The binder in this study, a nanobody, covered a hydrophobic stretch of β-sheet on the dynein light chain roadblock, together with an adjoining helix and a loop bearing acidic side chains. Binding was never measured, and every structure and outcome described here was computed.

Target sequence: AEIEETLKRLQSQKGVIGLIVINSEGIPVRTTMDNATTVQYASLLHSLVANARNCVRDTDPQNDLTFLRVRSKKHEIMIAPDKDYMLIVIQNPSE

Starting nanobody: EVQLVESGGGLVQPGGSLRLSCAASGFSSRIIAMGWFRQAPGQEREFVALIITHFGFTDYEDSAKGRFTISRDNAKNTVYLQMNSLKPEDTGVYFCAALVYSPERDEFVDYWGQGTQVTVSS

The two are predicted to dock like this:
Amino acid sequence: AEIEETLKRLQSQKGVIGLIVINSEGIPVRTTMDNATTVQYASLLHSLVANARNCVRDTDPQNDLTFLRVRSKKHEIMIAPDKDYMLIVIQNPSE
Amino acid sequence: EVQLVESGGGLVQPGGSLRLSCAASGFSSRIIAMGWFRQAPGQEREFVALIITHFGFTDYEDSAKGRFTISRDNAKNTVYLQMNSLKPEDTGVYFCAALVYSPERDEFVDYWGQGTQVTVSS
Repeated sequence: AEIEETLKRLQSQKGVIGLIVINSEGIPVRTTMDNATTVQYASLLHSLVANARNCVRDTDPQNDLTFLRVRSKKHEIMIAPDKDYMLIVIQNPSE
Repeated sequence: EVQLVESGGGLVQPGGSLRLSCAASGFSSRIIAMGWFRQAPGQEREFVALIITHFGFTDYEDSAKGRFTISRDNAKNTVYLQMNSLKPEDTGVYFCAALVYSPERDEFVDYWGQGTQVTVSS
């Protein structure tokens, strides 16, 4: 609880727009964003990560995706996938 | 499951430096964030520093900014707190803490170390 509350403070201070954790089934289990935005990001990023993981595995079956960073004009999305969950941070571009 | 072991505390003069270490074992891939909290005698435990383990994002309490640096050794699952320019008001027991995701319950759990004493005294 104390650490979770500190994470909310970090989001508000560092150009971080949102933090989302989704489980292995793609369901959000923690979010700092509104429900509509959370559901949209969770659904789309779950699919993106599945495709990225397939690309990594198809290139080398002994490998696996550990980190995905997507930079767009307005945002940078950082994704740390794990077998049990996926941690997602949305932030302003670091430029 | 997750075990946190702190080390590196001690007695130091004002203006001095210490480096605290926290080794995590167990299901370390489920650790979302790690951090340091401190407790002075007769006071409530207070936040010092935090790092998100996968991305390296950090945050500090106001008096620690510019003096303390939190970092992580990915290879060893170890988090460090480098404390410079120490002041008597930094005295206290420093606890390592971890935020862990429990997939069985779809919830987050805080884990705490036993603490390491830091004393800043002239």

Residues are numbered sequentially along each chain. At the start, F55 in the binder's CDR2 lay against target F67, M78, I79, A80, L87 and V89. CDR1 met target D84 and Y85, while CDR3 reached from that pair to target V21 and R30 and the helix. Each variant was made from the best design so far, called the parent.

The mutation R30Y replaced a CDR1 arginine that formed a salt bridge with target D84. It was likely a setback. The variant could not be placed reliably on the target, so loss of the charge pair was only a possible cause.

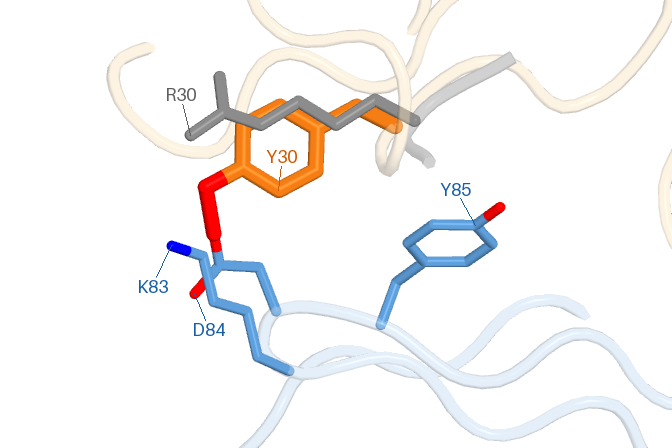
R30Y, with the old side chain in gray, the new one in orange, and target K83, D84 and Y85 in blue. Here and below, any dashes link polar atoms that lie close in one sampled model; only those that persist from model to model count as bonds in the text.

S29A altered a CDR1 serine whose backbone hydrogen-bonded to target Y85. Relative to the parent, it gave a binder predicted to be equivalent. The alanine only grazed target D82 and Y85, suggesting that the serine contributed little.

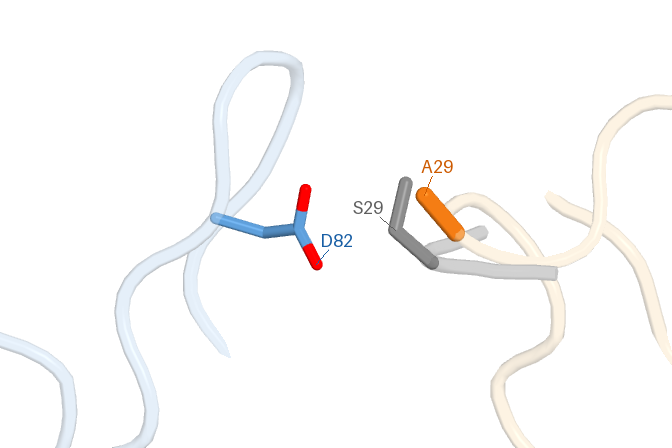
S29A beside target D82.

F57I changed a CDR2 phenylalanine that rested on target V16, M78 and V89. Predicted affinity stood above that of the parent, and the mutation was kept. Isoleucine retained the contacts with M78 and V89, where a compact, branched hydrophobe may have fitted more easily than a ring.

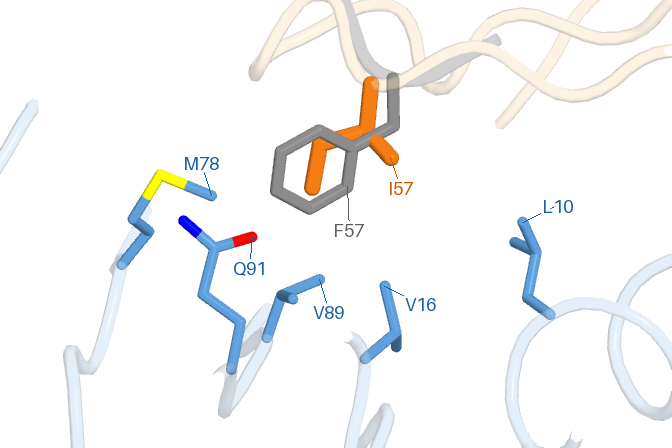
F57I among target L10, V16, M78, V89 and Q91.

S29K and P103Y together replaced the serine bonded to target Y85 and a CDR3 proline lying against target D84. The pair was likely a severe setback. No dependable binding geometry emerged, and the loss could not be assigned to either mutation.

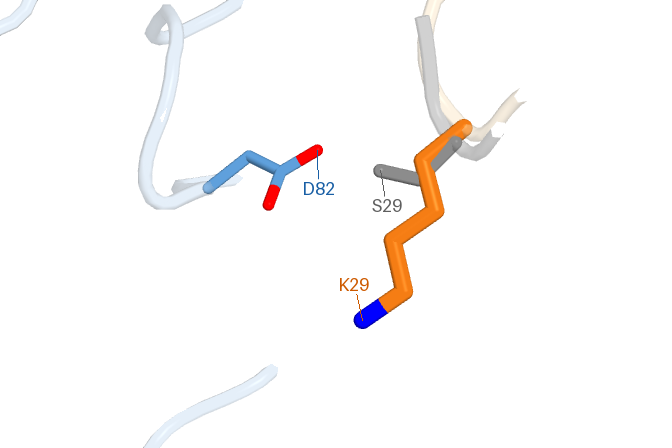
S29K beside target D82.

E107D shortened a CDR3 glutamate that had no steady partner. The variant was expected to bind about as well as the parent and was set aside. The aspartate formed a salt bridge with target R30, but binder Y101, D106 and F108 lost contact with target V29, perhaps cancelling the benefit.

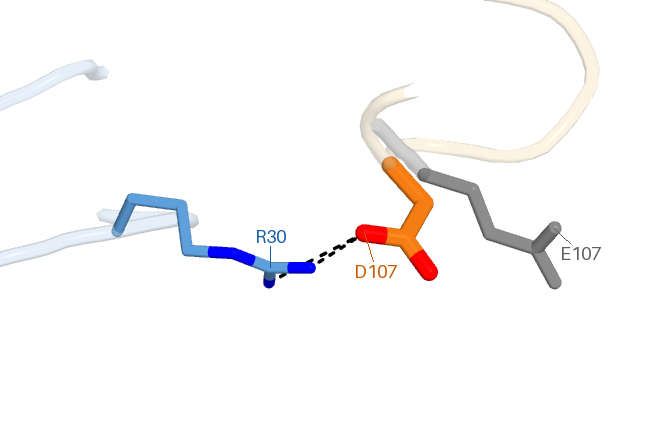
E107D with target R30.

I52W and H54M were combined in CDR2, where the isoleucine touched target L10 and the histidine lay on target A80 and L87 and hydrogen-bonded to Y85. Computed affinity fell below the parent's. Tryptophan spread across target L7, L10, L19 and V89, whereas methionine kept only A80. CDR1 lost its bonds to target D84 and Y85, so the added hydrophobic contact may not have repaid the polar losses.

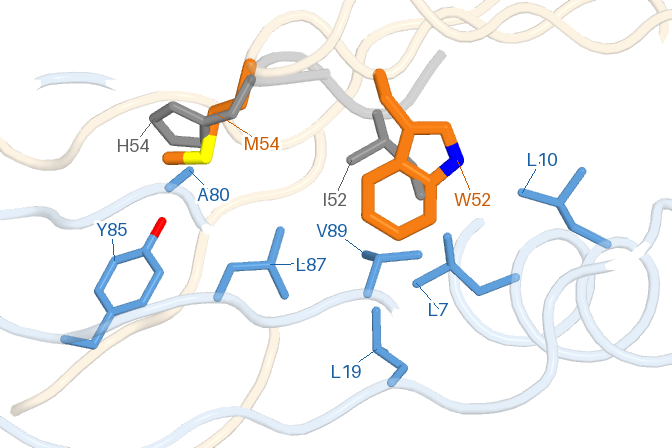
I52W and H54M among target L7, L10, L19, A80, Y85, L87 and V89.

H54Y changed only that histidine, the partner of target A80, Y85 and L87. It was likely a step backward. Tyrosine merely brushed target F67, and the bridge from binder R30 to target D84 disappeared, as did the contacts of binder D106 with target N23 and V29. The larger ring probably fitted the site poorly.

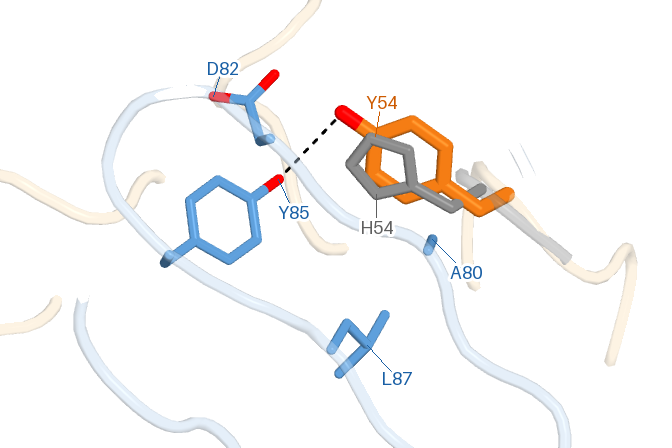
H54Y with target A80, D82, Y85 and L87.

A98V enlarged a CDR3 alanine that scarcely reached target I3. Relative to the parent, it made a poorer binder in the prediction. Valine touched I3 just as lightly, and binder R30 lost its bridge to target D84, a change the local contacts did not explain.

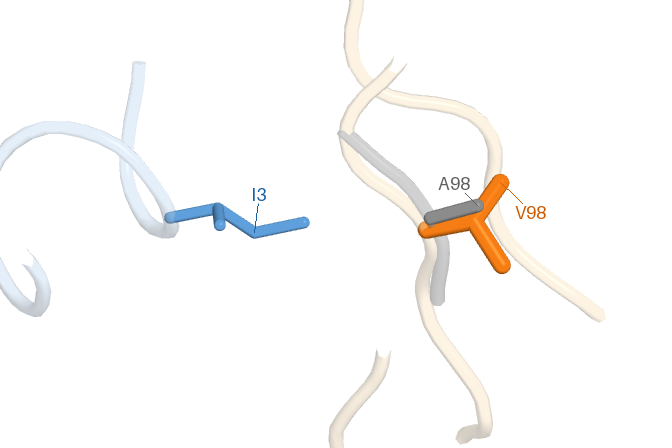
A98V near target I3.

Y101H and F108Y changed two CDR3 rings, the first lying on target V29 and Y85, the second on target V21, V29 and R30. Predicted affinity stood far below the parent's. The variant's placement was too uncertain to show contacts. Both rings became more polar, which may have suited the valines poorly, but their effects could not be separated.

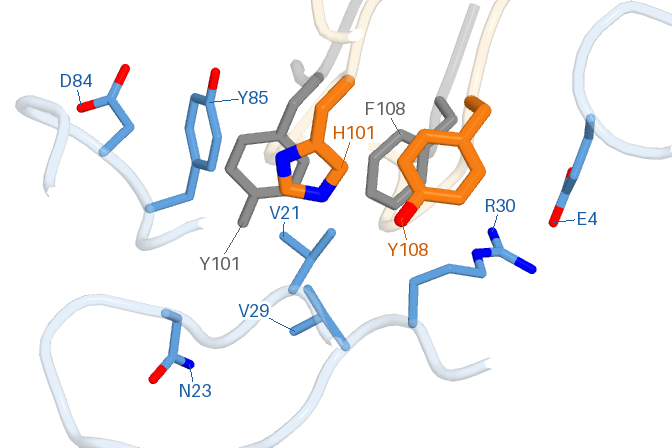
Y101H and F108Y with target V21, N23, V29, R30, D84 and Y85.

I57N put an amide in place of the isoleucine on target M78 and V89. This was likely a setback. Asparagine hydrogen-bonded to target Q91 instead, apparently a poor exchange for covering nonpolar surface.

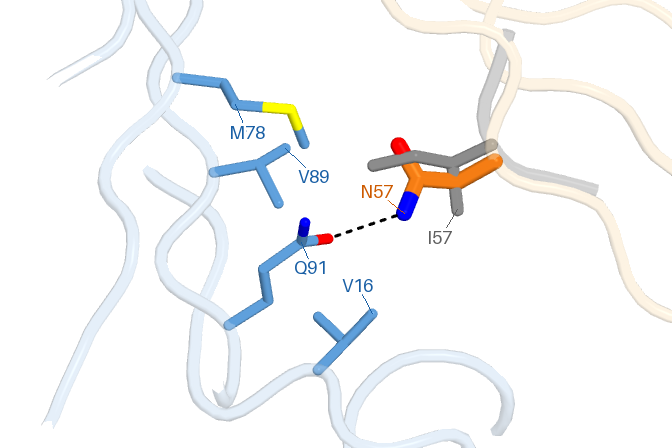
I57N among target V16, M78, V89 and Q91.

I31S replaced a CDR1 isoleucine in marginal contact with target Y85. The variant was modelled as the parent's equal and was not retained. Serine remained peripheral, but binder S28 and S29 gained hydrogen bonds to target D84 as binder R30 lost its salt bridge and S29 its bond to target Y85. The loop seemed to trade interactions of similar worth.

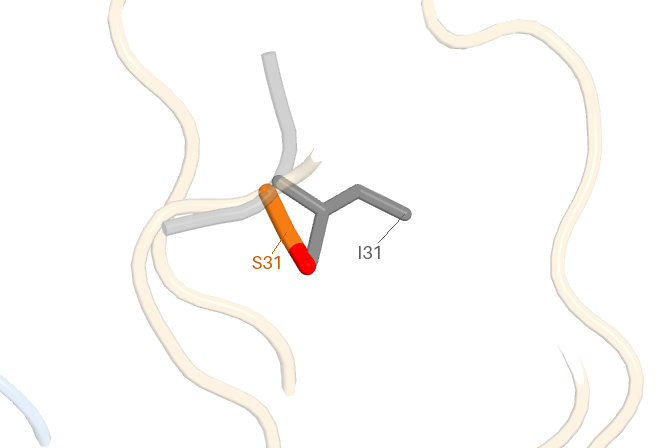
I31S, with no target residue close enough to be drawn.

H54K substituted lysine for the histidine against target A80, Y85 and L87. Computed affinity rose above the parent's, and this variant became the new parent. Lysine lay along A80 and Y85 and formed a salt bridge with target D82. Its flexible chain plausibly preserved nonpolar contact while delivering a positive charge to the acidic loop.

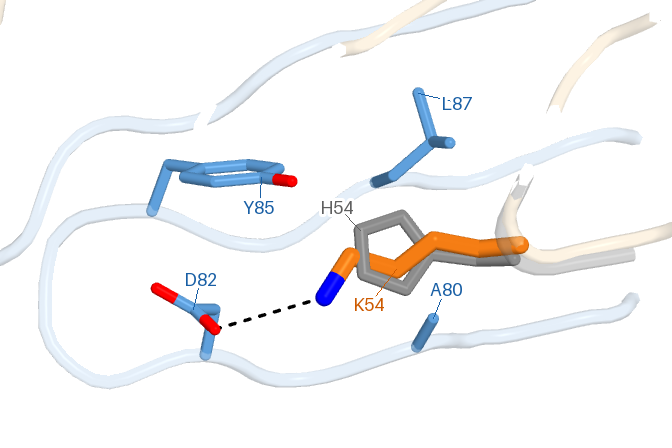
H54K with target A80, D82, Y85 and L87.

E107D and F108L altered the unpartnered glutamate and the phenylalanine on target V21, V29 and R30. The combination was likely an improvement, and both mutations were carried forward. Aspartate paired with target R30 and leucine lay against target V21 and R30, although binder R45 lost its bridge to target E2 and binder I57 left target V89. Since E107D alone had been neutral in an earlier parent, the gain may have come from the leucine or from the pairing.

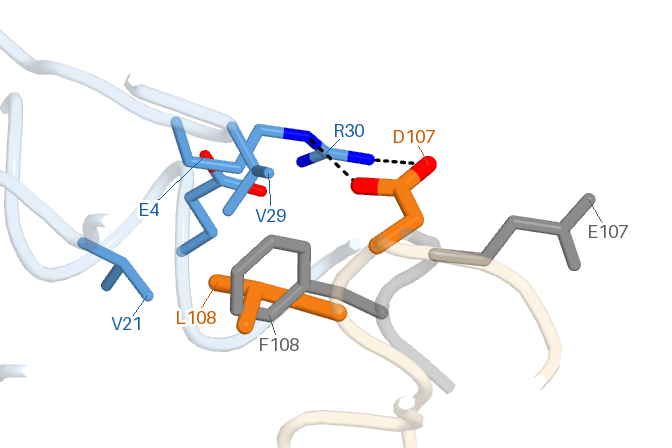
E107D and F108L with target E4, V21, V29 and R30.

I57N and A98M replaced the isoleucine on target M78 and an alanine that now had no steady contact. Relative to the parent, they were predicted to make a poorer binder. Asparagine again bonded to target Q91, methionine found no partner, and binder R30 lost its bridge to target D84. Both positions had been sensitive before, so either mutation could have contributed.

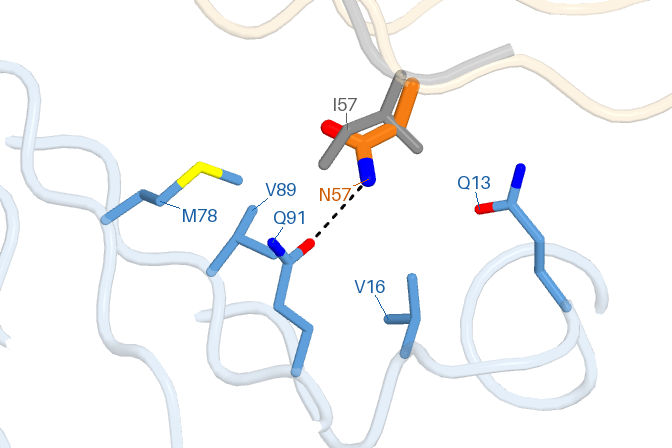
I57N among target Q13, V16, M78, V89 and Q91.

R30Y was made in the current parent, whose arginine bridged to target D84 and leaned on Y85. Predicted affinity stood level with the parent's, and arginine stayed. Tyrosine touched both residues and hydrogen-bonded to D84. With binder K54 now engaging the acidic loop, this arginine's charge may have mattered less than at the start.

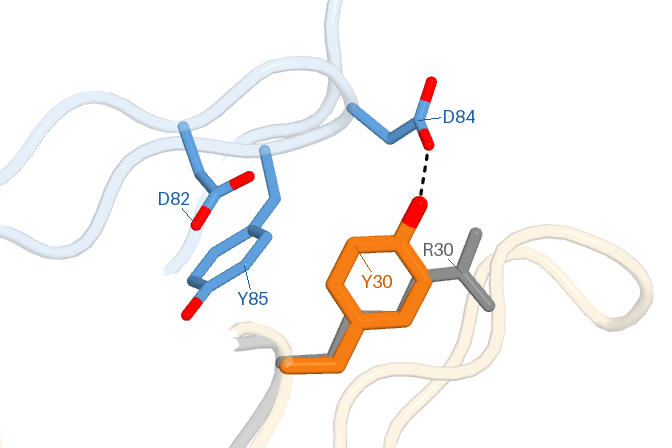
R30Y with target D82, D84 and Y85.

P103K replaced the CDR3 proline resting on target D84. It was likely a wash and was not kept. Lysine maintained the contact and added a salt bridge to D84, whose value may have been offset by the cost of desolvating and ordering a flexible side chain.

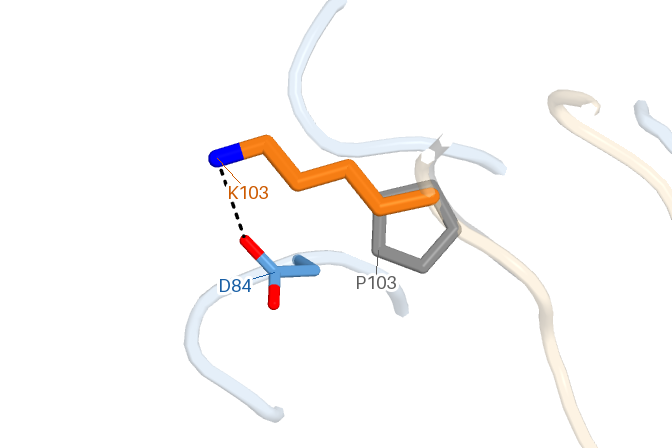
P103K beside target D84.

T58Y enlarged a CDR2 threonine that made no lasting contact with the target. It gave a binder expected to match the parent, which remained unchanged. The new hydrogen bond to target Q13 came from the backbone, so the ring itself appeared to add little.

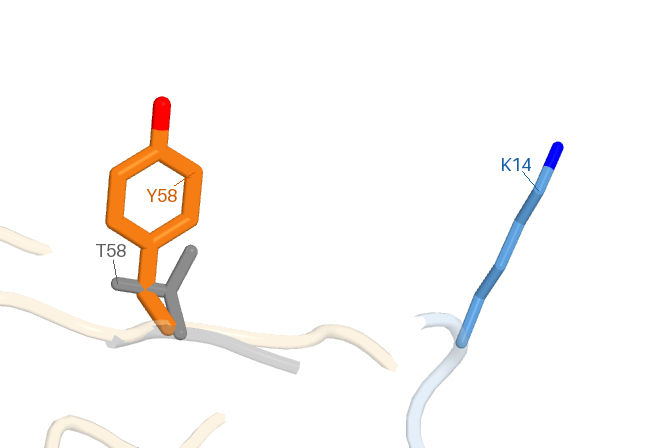
T58Y near target K14.

The best design carried H54K, F57I, E107D and F108L. It was predicted to bind far better than the starting nanobody, with moderate confidence in the modelled interface.

Final nanobody: EVQLVESGGGLVQPGGSLRLSCAASGFSSRIIAMGWFRQAPGQEREFVALIITKFGITDYEDSAKGRFTISRDNAKNTVYLQMNSLKPEDTGVYFCAALVYSPERDDLVDYWGQGTQVTVSS

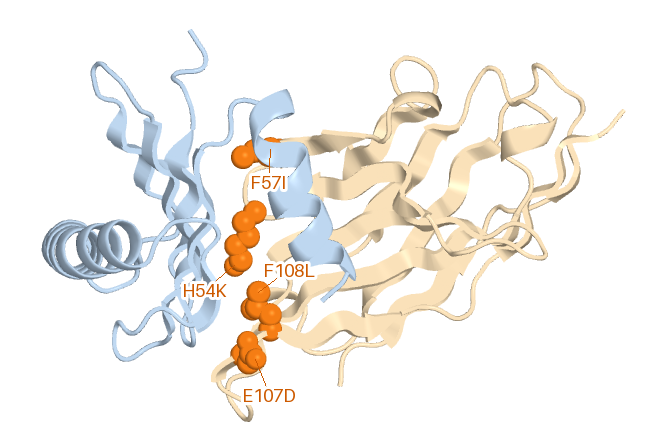
The final complex, with the target in pale blue, the binder in pale orange and the side chains that differ from the start as orange spheres.

The predictions favored a binder that covered the target's sheet with hydrophobic side chains and met the surrounding charges with opposite ones. Binder F55, never varied, lay at the heart of the nonpolar patch, and position 57 did better with isoleucine than with an aromatic ring or an amide. At the acidic loop, the preferred arrangement was lysine at binder position 54 facing target D82, with binder R30 facing target D84, although tyrosine served equally at position 30 in the best design. In CDR3, it was D107 and L108 together around target V21 and R30, with Y101 retained on target V29 and Y85.

The predictions disfavored tyrosine at binder position 54, added bulk at 98, and the pairs I52W with H54M, S29K with P103Y, and Y101H with F108Y. An extra salt bridge or hydrogen bond was not enough in itself, as binder positions 58, 103 and 107 each gained one without improving predicted binding.